The target is an ABM domain-containing protein.

Target sequence: MDGTGRIGRLMMMRAQPGRGSELADALVRVAEGLRGFPGCELYLVSQDRSAPDTVRVTEVWADEAAAQAALAAPAADSTAPSVNDVLAMLAGPPERVDVVPLGGVGAGDAGR

Starting antibody Fv, with heavy (H:) and light (L:) chains each numbered sequentially: VH: QVQLQQSGAELVKPGASVKLSCKASGYSFTSHSMNWVRQRPEQGLEWIGWISSGWGVDQYNEKFKGKATLTTDTSSSTAYMQLSRLTSEDSAVYFCARYDLDTDSMYWGQGTLVTVSA VL: DIVMTQSPATLSVTPGDRVSLSCRASQSLDKAVHWYQQKSHESPRLLIKYASELASGIPSRFSGSGSGSDFTLSINSVEPEDVGVYYCQNYMSMRTTFGAGTKLELK

The two are predicted to dock like this:
Amino acid sequence: MDGTGRIGRLMMMRAQPGRGSELADALVRVAEGLRGFPGCELYLVSQDRSAPDTVRVTEVWADEAAAQAALAAPAADSTAPSVNDVLAMLAGPPERVDVVPLGGVGAGDAGR
Amino acid sequence: QVQLQQSGAELVKPGASVKLSCKASGYSFTSHSMNWVRQRPEQGLEWIGWISSGWGVDQYNEKFKGKATLTTDTSSSTAYMQLSRLTSEDSAVYFCARYDLDTDSMYWGQGTLVTVSA
Amino acid sequence: DIVMTQSPATLSVTPGDRVSLSCRASQSLDKAVHWYQQKSHESPRLLIKYASELASGIPSRFSGSGSGSDFTLSINSVEPEDVGVYYCQNYMSMRTTFGAGTKLELK
């Protein structure tokens, strides 16, 4: 236990054929909507260079409750796409790897 | 190794409800969604829906809304499907199945037979 | 939802026959189709992914072709153990659908 309760998630999403950039753009808008959101420490969207329909999100949250609160937040209160809007672009269910944030440059204060 | 162990056969009366389970092992349960599929005698495969405990969302085939309710218990790595207001048309084998985008593999449980009989 | 139409419903064959099973989608899927084999009293087994890619451990007598809305599963020399039902699956979106199946049986 790192003693902070911080959680990390490595998300992988595969867009429907040819919709990778559309998905990536939508997820960047989700990330912009999380600016200043309580407990959101990192939400980085990356498109796979060799497989443009694959988009990955690296997340760090202060705790599980913060992550849940972000998912529960109404999309109608922002211009960001809803969870259902993102799901509609996917070829299959998202995949997630849970990780413990250990630290790094640009990942916030994971060690402190 | 990925394993999906489904609960045993059910014999139930019309109008009753049943809750089927699918216990997962060999992978991080929250990393993948769980699909449910119905196969009635001598008939094809019908997708019921999926649920993701890690993502906190689900989707249902419209045909099964009101009939099936999907839930999970992450502490036991178990997915559940409750079938309500059963009729003889609900007699079938019910499969749980996990799809893995990385390996393009579908990992199926062994199926649970539900028989609805007066 | 995307409708997957399989034909024929039943195909009676003799070992050694070359056969083709058809699957047609109600809209273009590019190559987002998987094929499964289900033998009696078993769970479905993945045969072909993405319309044409042979799944691991599947005999080379199986092949898949097609794109868009028309897809074909071929068996170039049927074996007795190939008896079963073959399903195509739409994988274009998270709301997957299956065809009604083609039953392959021996004469």
């Amino acid at each position: 236990m790192d003693g902070t309760g911080r959680i990390g998630r490595l998300m992988m999403m595969r867009a429907q054929p040819g919709r990778g950039s559309e998905l990536a753009d939508a997820l960047v808008r989700v990330a912009e909507g999380l600016r200043g959101f309580p407990g959101c420490e990192l939400y980085l969207v990356s498109q796979d260079r060799s497989a443009p329909d694959t988009v990955r999100v690296t997340e760090v949250w202060a705790d599980e409750a913060a992550a849940q609160a972000a998912l529960a937040a109404p999309a109608a209160d922002s211009t960001a796409p809803s969870v259902n809007d993102v799901l509609a672009m996917l070829a299959g269910p998202p995949e997630r790897v849970d990780v413990v944030p250990l630290g790094g440059v640009g990942a916030g204060d994971a060690g402190r | 190794q990925v394993q999906l162990q489904q609960s045993g056969a059910e014999l139930v009366k019309p109008g009753a409800s049943v809750k089927l389970s699918c216990k997962a092992s060999g992978y991080s349960f929250t990393s993948h969604s769980m699909n449910w599929v119905r196969q009635r005698p001598e008939q094809g495969l019908e997708w019921i829906g999926w649920i993701s405990s890690g993502w906190g969302v689900d989707q249902y085939n419209e045909k099964f809304k009101g009939k099936a309710t999907l839930t999970t218990d992450t502490s036991s790595s178990t997915a559940y499907m409750q079938l309500s207001r059963l009729t003889s048309e609900d007699s079938a084998v019910y499969f749980c199945a996990r799809y893995d985008l990385d390996t393009d593999s579908m990992y199926w449980g062994q199926g649970t037979l539900v028989t609805v009989s007066a | 939802d995307i409708v997957m139409t399989q034909s024929p419903a039943t195909l009676s064959v003799t070992p050694g026959d070359r056969v083709s099973l058809s699957c047609r989608a109600s809209q273009s899927l590019d190559k987002a189709v998987h094929w499964y084999q289900q033998k009696s009293h078993e769970s479905p087994r993945l045969l072909i992914k993405y319309a044409s890619e042979l799944a691991s451990g599947i005999p080379s007598r199986f092949s898949g072709s097609g794109s868009g809305s028309d897809f074909t599963l071929s068996i170039n020399s049927v074996e007795p153990e190939d008896v079963g039902v073959y399903y195509c699956q739409n994988y274009m979106s998270m709301r997957t659908t299956f065809g009604a199946g083609t039953k392959l049986e021996l004469k």

All structures and binding effects described here come from computation rather than measurement.

## Mutant 1

The first mutant combines H:Gly54 to Asp, H:Leu101 to Ser and L:Ser93 to Tyr. The H:Gly54 backbone hydrogen-bonds to target Arg96, while L:Ser93 grazes target Gln16, Leu90 and Ala91. H:Leu101 packs against target Met12, Arg14 and Glu95, and its backbone bonds to Glu95.

The predicted interaction loses strength against the running best, here the starting design. No reliable pose emerges. Serine may give up the leucine's packing, but the three effects cannot be separated.

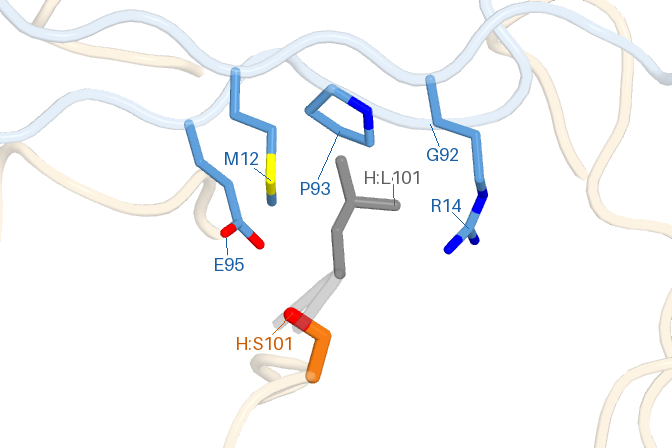
H:Leu101 to Ser is overlaid on the earlier pose near target Met12, Arg14 and Glu95, with the old side chain gray, the new one orange and target residues blue. Only one of the repeated predictions is pictured each time, with dashes for its possible hydrogen bonds; the description keeps to bonds found in a majority of the models.

## Mutant 2

The swaps are H:His32 to Arg, H:Leu101 to Arg and L:Tyr50 to Ser. Both original heavy-chain residues pack against target Glu95, and L:Tyr50 brushes target Arg14.

Modelling places the mutant below the running best, with its binding position uncertain. Positive charge near Glu95 might seem attractive, but Arg14 is also close and could repel it. No swap can be singled out.

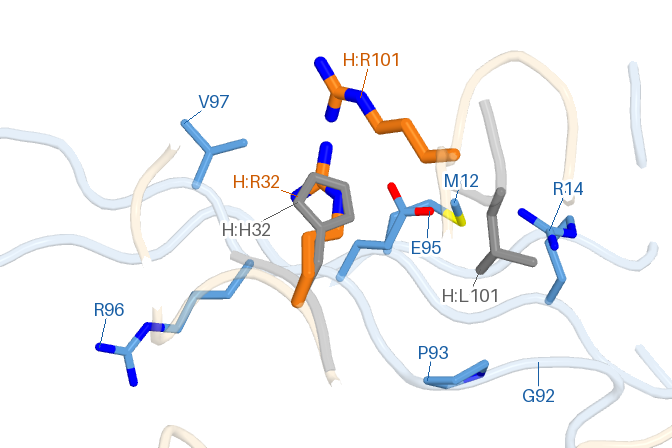
H:Leu101 to Arg and H:His32 to Arg are shown with target Met12, Arg14, Glu95 and Arg96.

## Mutant 3

L:Ser93 to Thr adds a methyl group in CDR-L3, where the serine makes only glancing contact with target Gln16, Leu90 and Ala91.

Predicted affinity holds about steady, and the swap is not kept. Threonine packs against Gln16, a contact apparently too modest to matter.

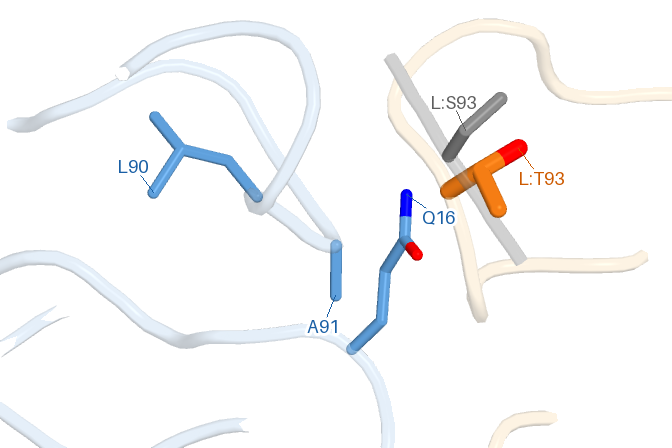
L:Ser93 to Thr is shown with target Gln16, Leu90 and Ala91.

## Mutant 4

This mutant carries H:Gly54 to Glu, H:Trp55 to Ser and H:Tyr99 to Arg. H:Gly54 bonds to target Arg96, and H:Tyr99 skims target Arg14 and Glu95. H:Trp55 covers a hydrophobic patch formed by target Met11, Met13, Val83, Leu87 and Pro94.

The variant loses predicted affinity and cannot be placed with confidence. Serine is too small to cover the tryptophan's patch, which is a plausible cause, though the other swaps may contribute.

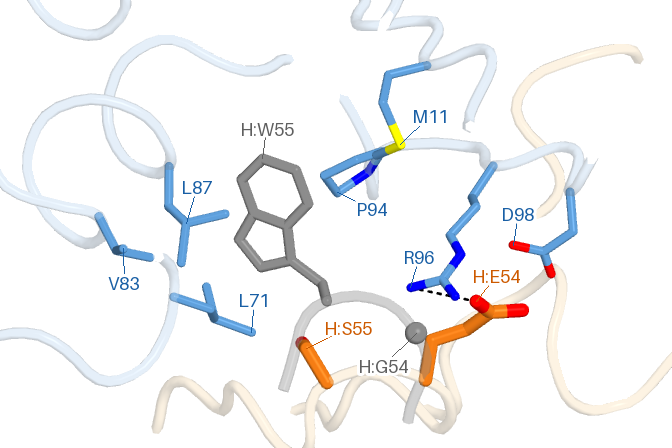
H:Trp55 to Ser and H:Gly54 to Glu appear with target Met11, Val83, Leu87, Pro94 and Arg96.

## Mutant 5

H:Ser31 to Ile accompanies H:Trp50 to Tyr and L:Ser93 to Tyr. H:Ser31 hydrogen-bonds to the backbone of target Arg96 through both its own backbone and its side chain. H:Trp50 rests on target Leu87, and L:Ser93 lies at the edge of contact.

The modelled interaction is weaker than that of the running best, and the pose is unresolved. Isoleucine lacks serine's hydroxyl and tyrosine offers less surface than tryptophan, but the cause remains open.

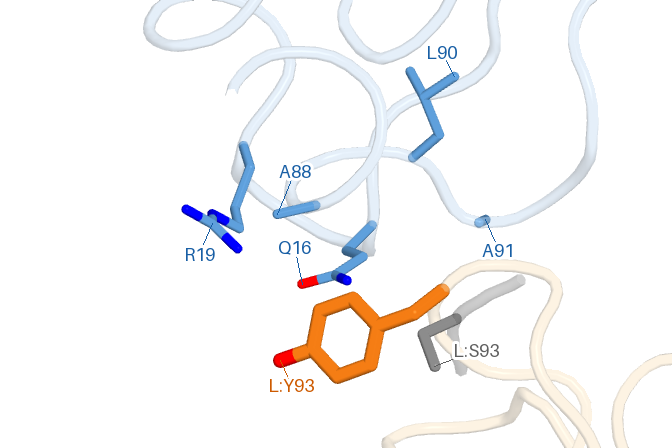
L:Ser93 to Tyr is overlaid on the earlier pose beside target Gln16, Leu90 and Ala91.

## Mutant 6

The only swap is H:His32 to Tyr, at a CDR-H1 position that packs against target Glu95.

The prediction puts it below the running best and gives no dependable pose. Together with the arginine in mutant 2, this suggests that a side chain larger than histidine fits poorly here.

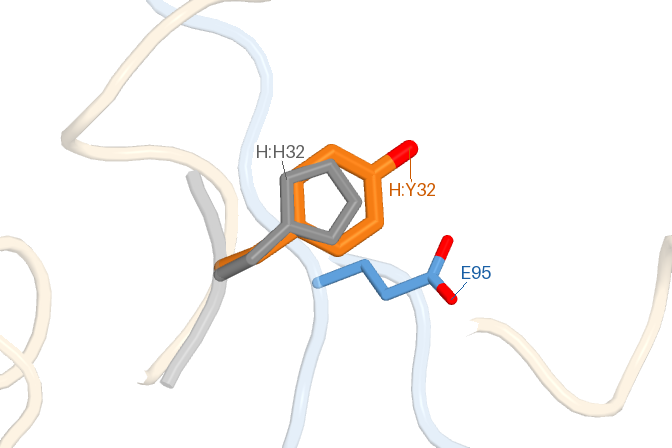
H:His32 to Tyr is shown beside target Glu95.

## Mutant 7

The swaps are H:Asp102 to Leu, L:Asp30 to Trp and L:Ser93 to Leu. H:Asp102 sits near the like charge of target Glu95. L:Asp30 just reaches target Pro17, and L:Ser93 grazes target Gln16, Leu90 and Ala91.

Predicted affinity falls, and the docking is uncertain. Any relief of charge repulsion may be outweighed by added bulk. Every mutant with tyrosine or leucine at L:93 has fared worse, though always alongside other swaps.

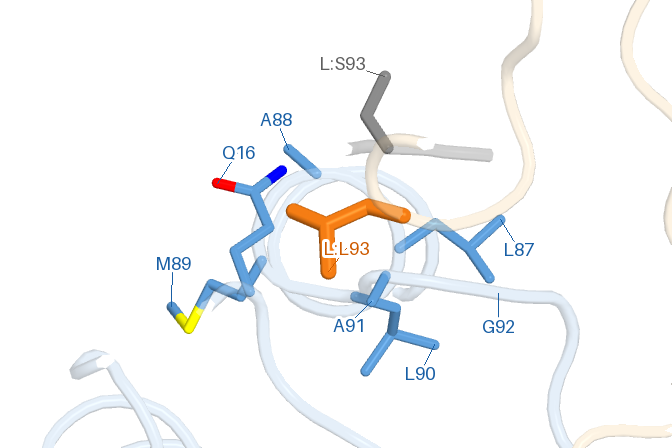
L:Ser93 to Leu is overlaid on the earlier pose near target Gln16, Leu90, Ala91 and Gly92.

## Mutant 8

H:Gly54 to Lys alters the CDR-H2 residue whose backbone bonds to target Arg96.

The variant is predicted to lose affinity, and no trustworthy pose is found. Lysine could repel Arg96, but the mutants carrying aspartate or glutamate here also lose ground. A reading that fits all three is that the loop needs glycine's small size or backbone freedom.

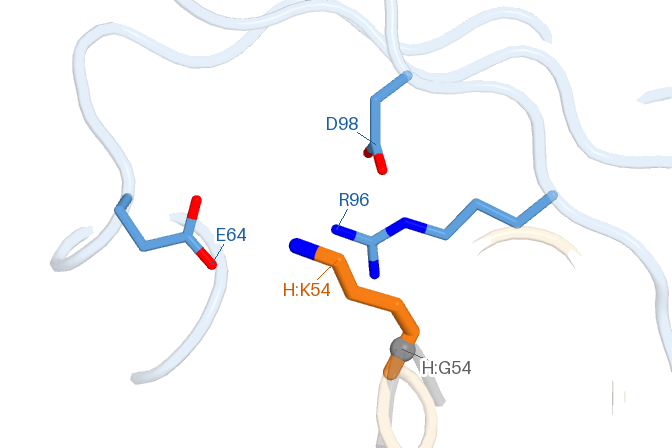
H:Gly54 to Lys is shown with target Glu64, Arg96 and Asp98.

## Mutant 9

L:Met94 to Ile changes a CDR-L3 residue that packs against target Leu87, Leu90, Gly92 and Pro93.

The predicted interaction gains strength, and this mutant becomes the running best. Isoleucine retains Leu87, Leu90 and Gly92 but not Pro93, and H:Val57 loses contact with Leu87. Added contacts therefore do not explain the gain. A stiffer, branched hydrophobic side chain may simply settle more readily against the target's leucines.

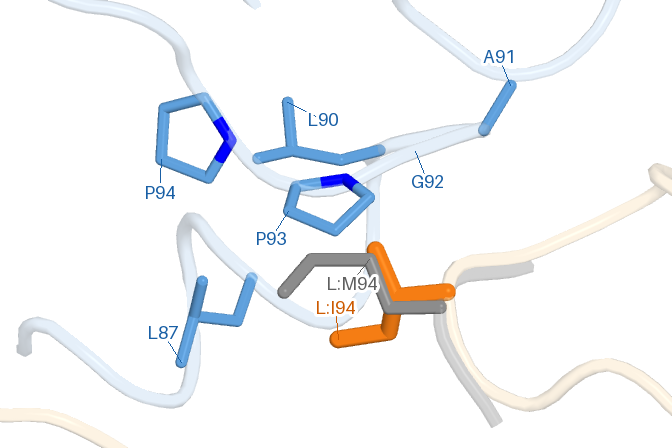
L:Met94 to Ile is shown with target Leu87, Leu90, Gly92 and Pro93.

## Mutant 10

H:Ser33 to Met lengthens a CDR-H1 side chain that lies against target Pro93.

Modelling ranks the mutant far below the running best and cannot settle on a pose. The serine already reaches the proline, so methionine probably has too little room, even though its nonpolar chemistry would suit the ring.

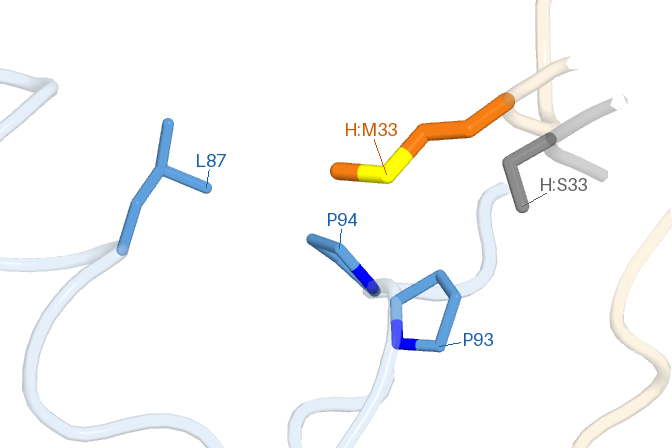
H:Ser33 to Met is shown with target Leu87, Pro93 and Pro94.

## Mutant 11

H:Leu101 to Lys is tested alone. In the running best, this CDR-H3 leucine packs against target Met12, Met13, Arg14 and Glu95, with backbone hydrogen bonds to Arg14 and Glu95.

Predicted affinity falls sharply, leaving no credible pose. As the serine and arginine mutants also suggest, the site appears to need nonpolar packing, despite the charged target residues around it.

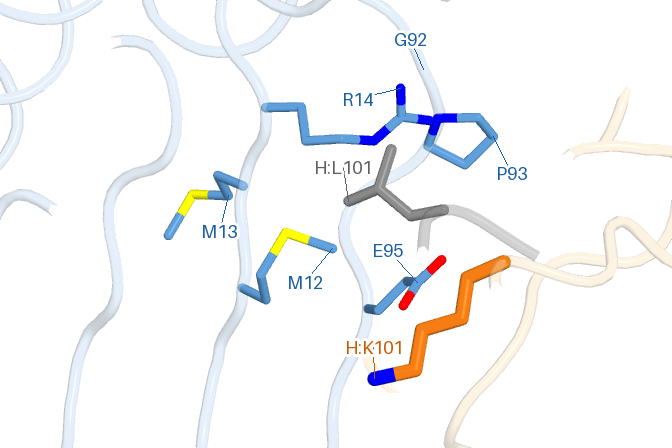
H:Leu101 to Lys is shown with target Met12, Met13, Arg14 and Glu95.

## Mutant 12

L:Ile94 to Lys revisits the position that contacts target Leu87, Leu90 and Gly92.

The variant suffers a large predicted loss of affinity, and its placement is unreliable. Methionine and isoleucine both suit this hydrophobic surface, whereas lysine would probably bury a charge without a partner.

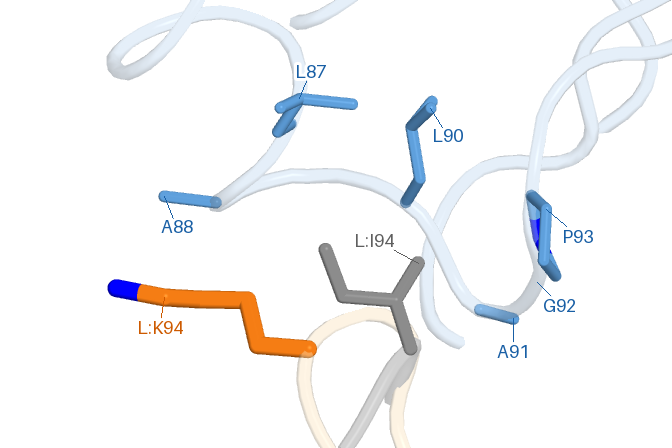
L:Ile94 to Lys is overlaid on the earlier pose near target Leu87, Leu90 and Gly92.

## Mutant 13

H:Thr30 to Tyr replaces a CDR-H1 residue that hydrogen-bonds to target Asp98.

The computed interaction weakens relative to the running best, without a well-defined pose. Tyrosine also has a hydroxyl, but holds it much farther from the backbone, so it may overshoot Asp98 or crowd the site.

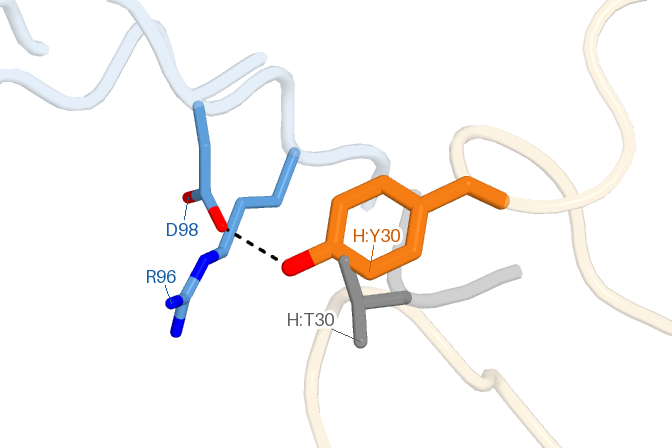
H:Thr30 to Tyr is shown with target Arg96 and Asp98.

## Mutant 14

L:Met92 to Tyr introduces a ring where the CDR-L3 methionine packs against target Pro17.

The prediction places it above the running best, and the swap is carried forward with L:Ile94. Tyrosine contacts both Pro17 and Gln16, while H:Leu101 gains contact with target Gly92. Aromatic rings pack well on proline, which may account for the improvement.

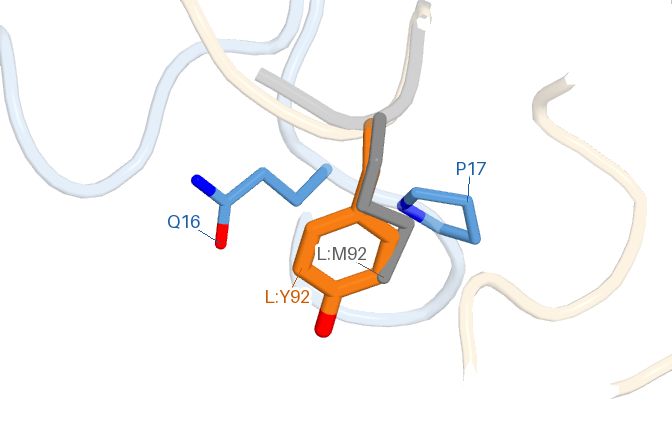
L:Met92 to Tyr is shown with target Gln16 and Pro17.

## Mutant 15

H:Ser31 to Thr modifies a residue that, in the running best, forms a backbone-to-backbone hydrogen bond with target Arg96.

Predicted affinity is essentially unchanged, and serine stays. Threonine preserves that bond, adds a side-chain bond to the Arg96 backbone and packs against the residue. However, H:Thr30 loses its bond to target Asp98, so the changes may cancel.

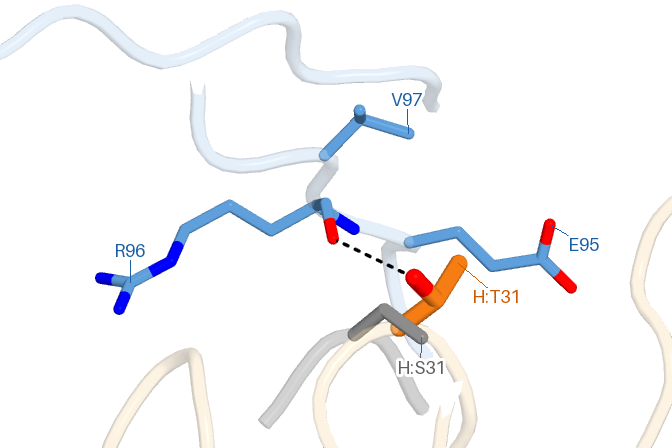
H:Ser31 to Thr is shown with target Glu95, Arg96 and Val97.

## Mutant 16

This mutant combines H:Ser52 to Phe, H:Asp104 to Gln and L:Ser93 to Thr. H:Ser52 has no consistent target contact, H:Asp104 forms a salt bridge with target Arg14, and L:Ser93 brushes target Gln16, Leu90 and Ala91.

The variant gains substantially in predicted affinity and becomes the running best. H:Phe52 packs against target Met11, Pro94 and Glu95. H:Gln104 trades the salt bridge for packing on Arg14 and a hydrogen bond to the Ala91 backbone, while L:Thr93 bonds backbone to backbone with target Gly92.

Elsewhere, H:Trp55 reaches target Val86 and H:Val57 regains Leu87. Contacts lapse between H:Leu101 and Gly92, L:Tyr92 and Gln16, and L:Ile94 and Pro93, the last of which had reappeared since mutant 9.

Filling unused space beside the hydrophobic patch and bonding to the target backbone could both help. L:Thr93 alone was neutral in an earlier background, but no single swap can be credited.

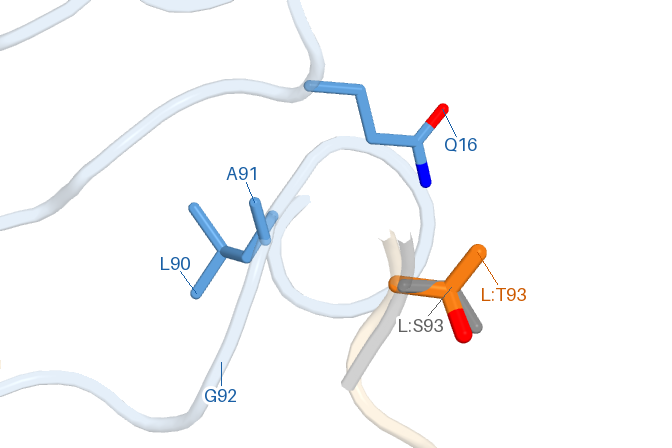
L:Ser93 to Thr is shown with target Gln16, Leu90, Ala91 and Gly92.

## Mutant 17

H:Asp102 to Glu extends an acidic side chain that now makes only slight contact with target Arg14 and Glu95.

The predicted interaction keeps roughly the strength of the running best, and aspartate is retained. Glutamate merely skims target Met12 and Glu95, consistent with a peripheral position where the same charge has much the same effect.

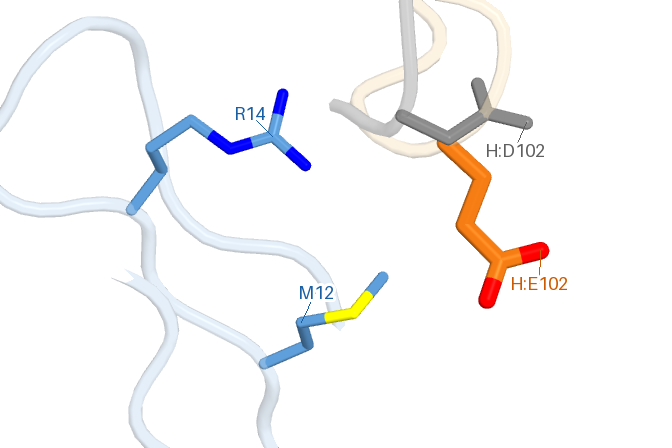
H:Asp102 to Glu is shown with target Met12 and Arg14.

## What the predictions favor

Mutant 16 is the best design overall, with a confidently modelled interface and predicted binding far stronger than at the start. It carries H:Phe52, H:Gln104, L:Tyr92, L:Thr93 and L:Ile94.

Final sequence: VH: QVQLQQSGAELVKPGASVKLSCKASGYSFTSHSMNWVRQRPEQGLEWIGWIFSGWGVDQYNEKFKGKATLTTDTSSSTAYMQLSRLTSEDSAVYFCARYDLDTQSMYWGQGTLVTVSA VL: DIVMTQSPATLSVTPGDRVSLSCRASQSLDKAVHWYQQKSHESPRLLIKYASELASGIPSRFSGSGSGSDFTLSINSVEPEDVGVYYCQNYYTIRTTFGAGTKLELK

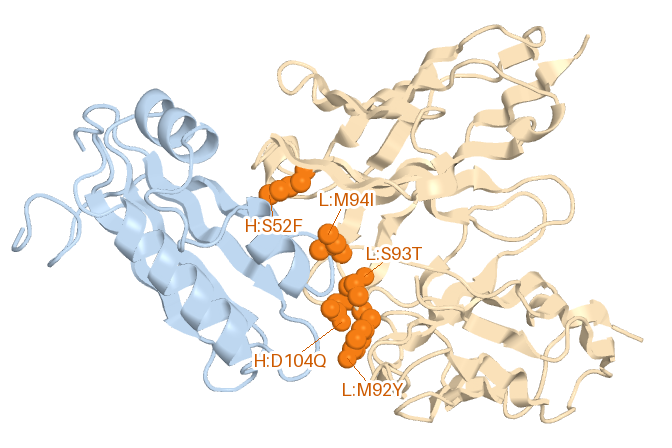
The final complex shows the target in pale blue, the binder in pale orange and the side chains that differ from the start as orange spheres.

The predictions favor hydrophobic coverage of the target's strands and adjoining helices. H:Trp55 spans target Met11, Met13, Leu71, Val83, Val86, Leu87 and Pro94, with aromatic H:Phe52 alongside. Leucine suits H:101, against target Met12 to Arg14 and Glu95. A branched nonpolar residue suits L:94, against target Leu87 and Leu90, and an aromatic ring suits L:92, against target Pro17.

Hydrogen bonds appear to hold this packing in register. The backbones of H:Ser31 and H:Gly54 engage target Arg96, while H:Thr30 bonds to Asp98 and H:His32 to Glu95. H:Tyr99, H:Gln104, L:Thr93 and L:Ile94 bond to the target backbone from Leu90 to Gly92. Target Arg14 is met by L:Tyr50 and neutral H:Gln104, so a salt bridge there appears dispensable.

The modelled results argue against lysine at H:54, H:101 and L:94, and against bulky replacements for H:Thr30, H:His32 and H:Ser33. Combined swaps hint that H:Trp55 should stay large and L:93 small. Overall, the predictions favor added bulk where there is room for nonpolar packing, and small residues where the binder already lies close to the target.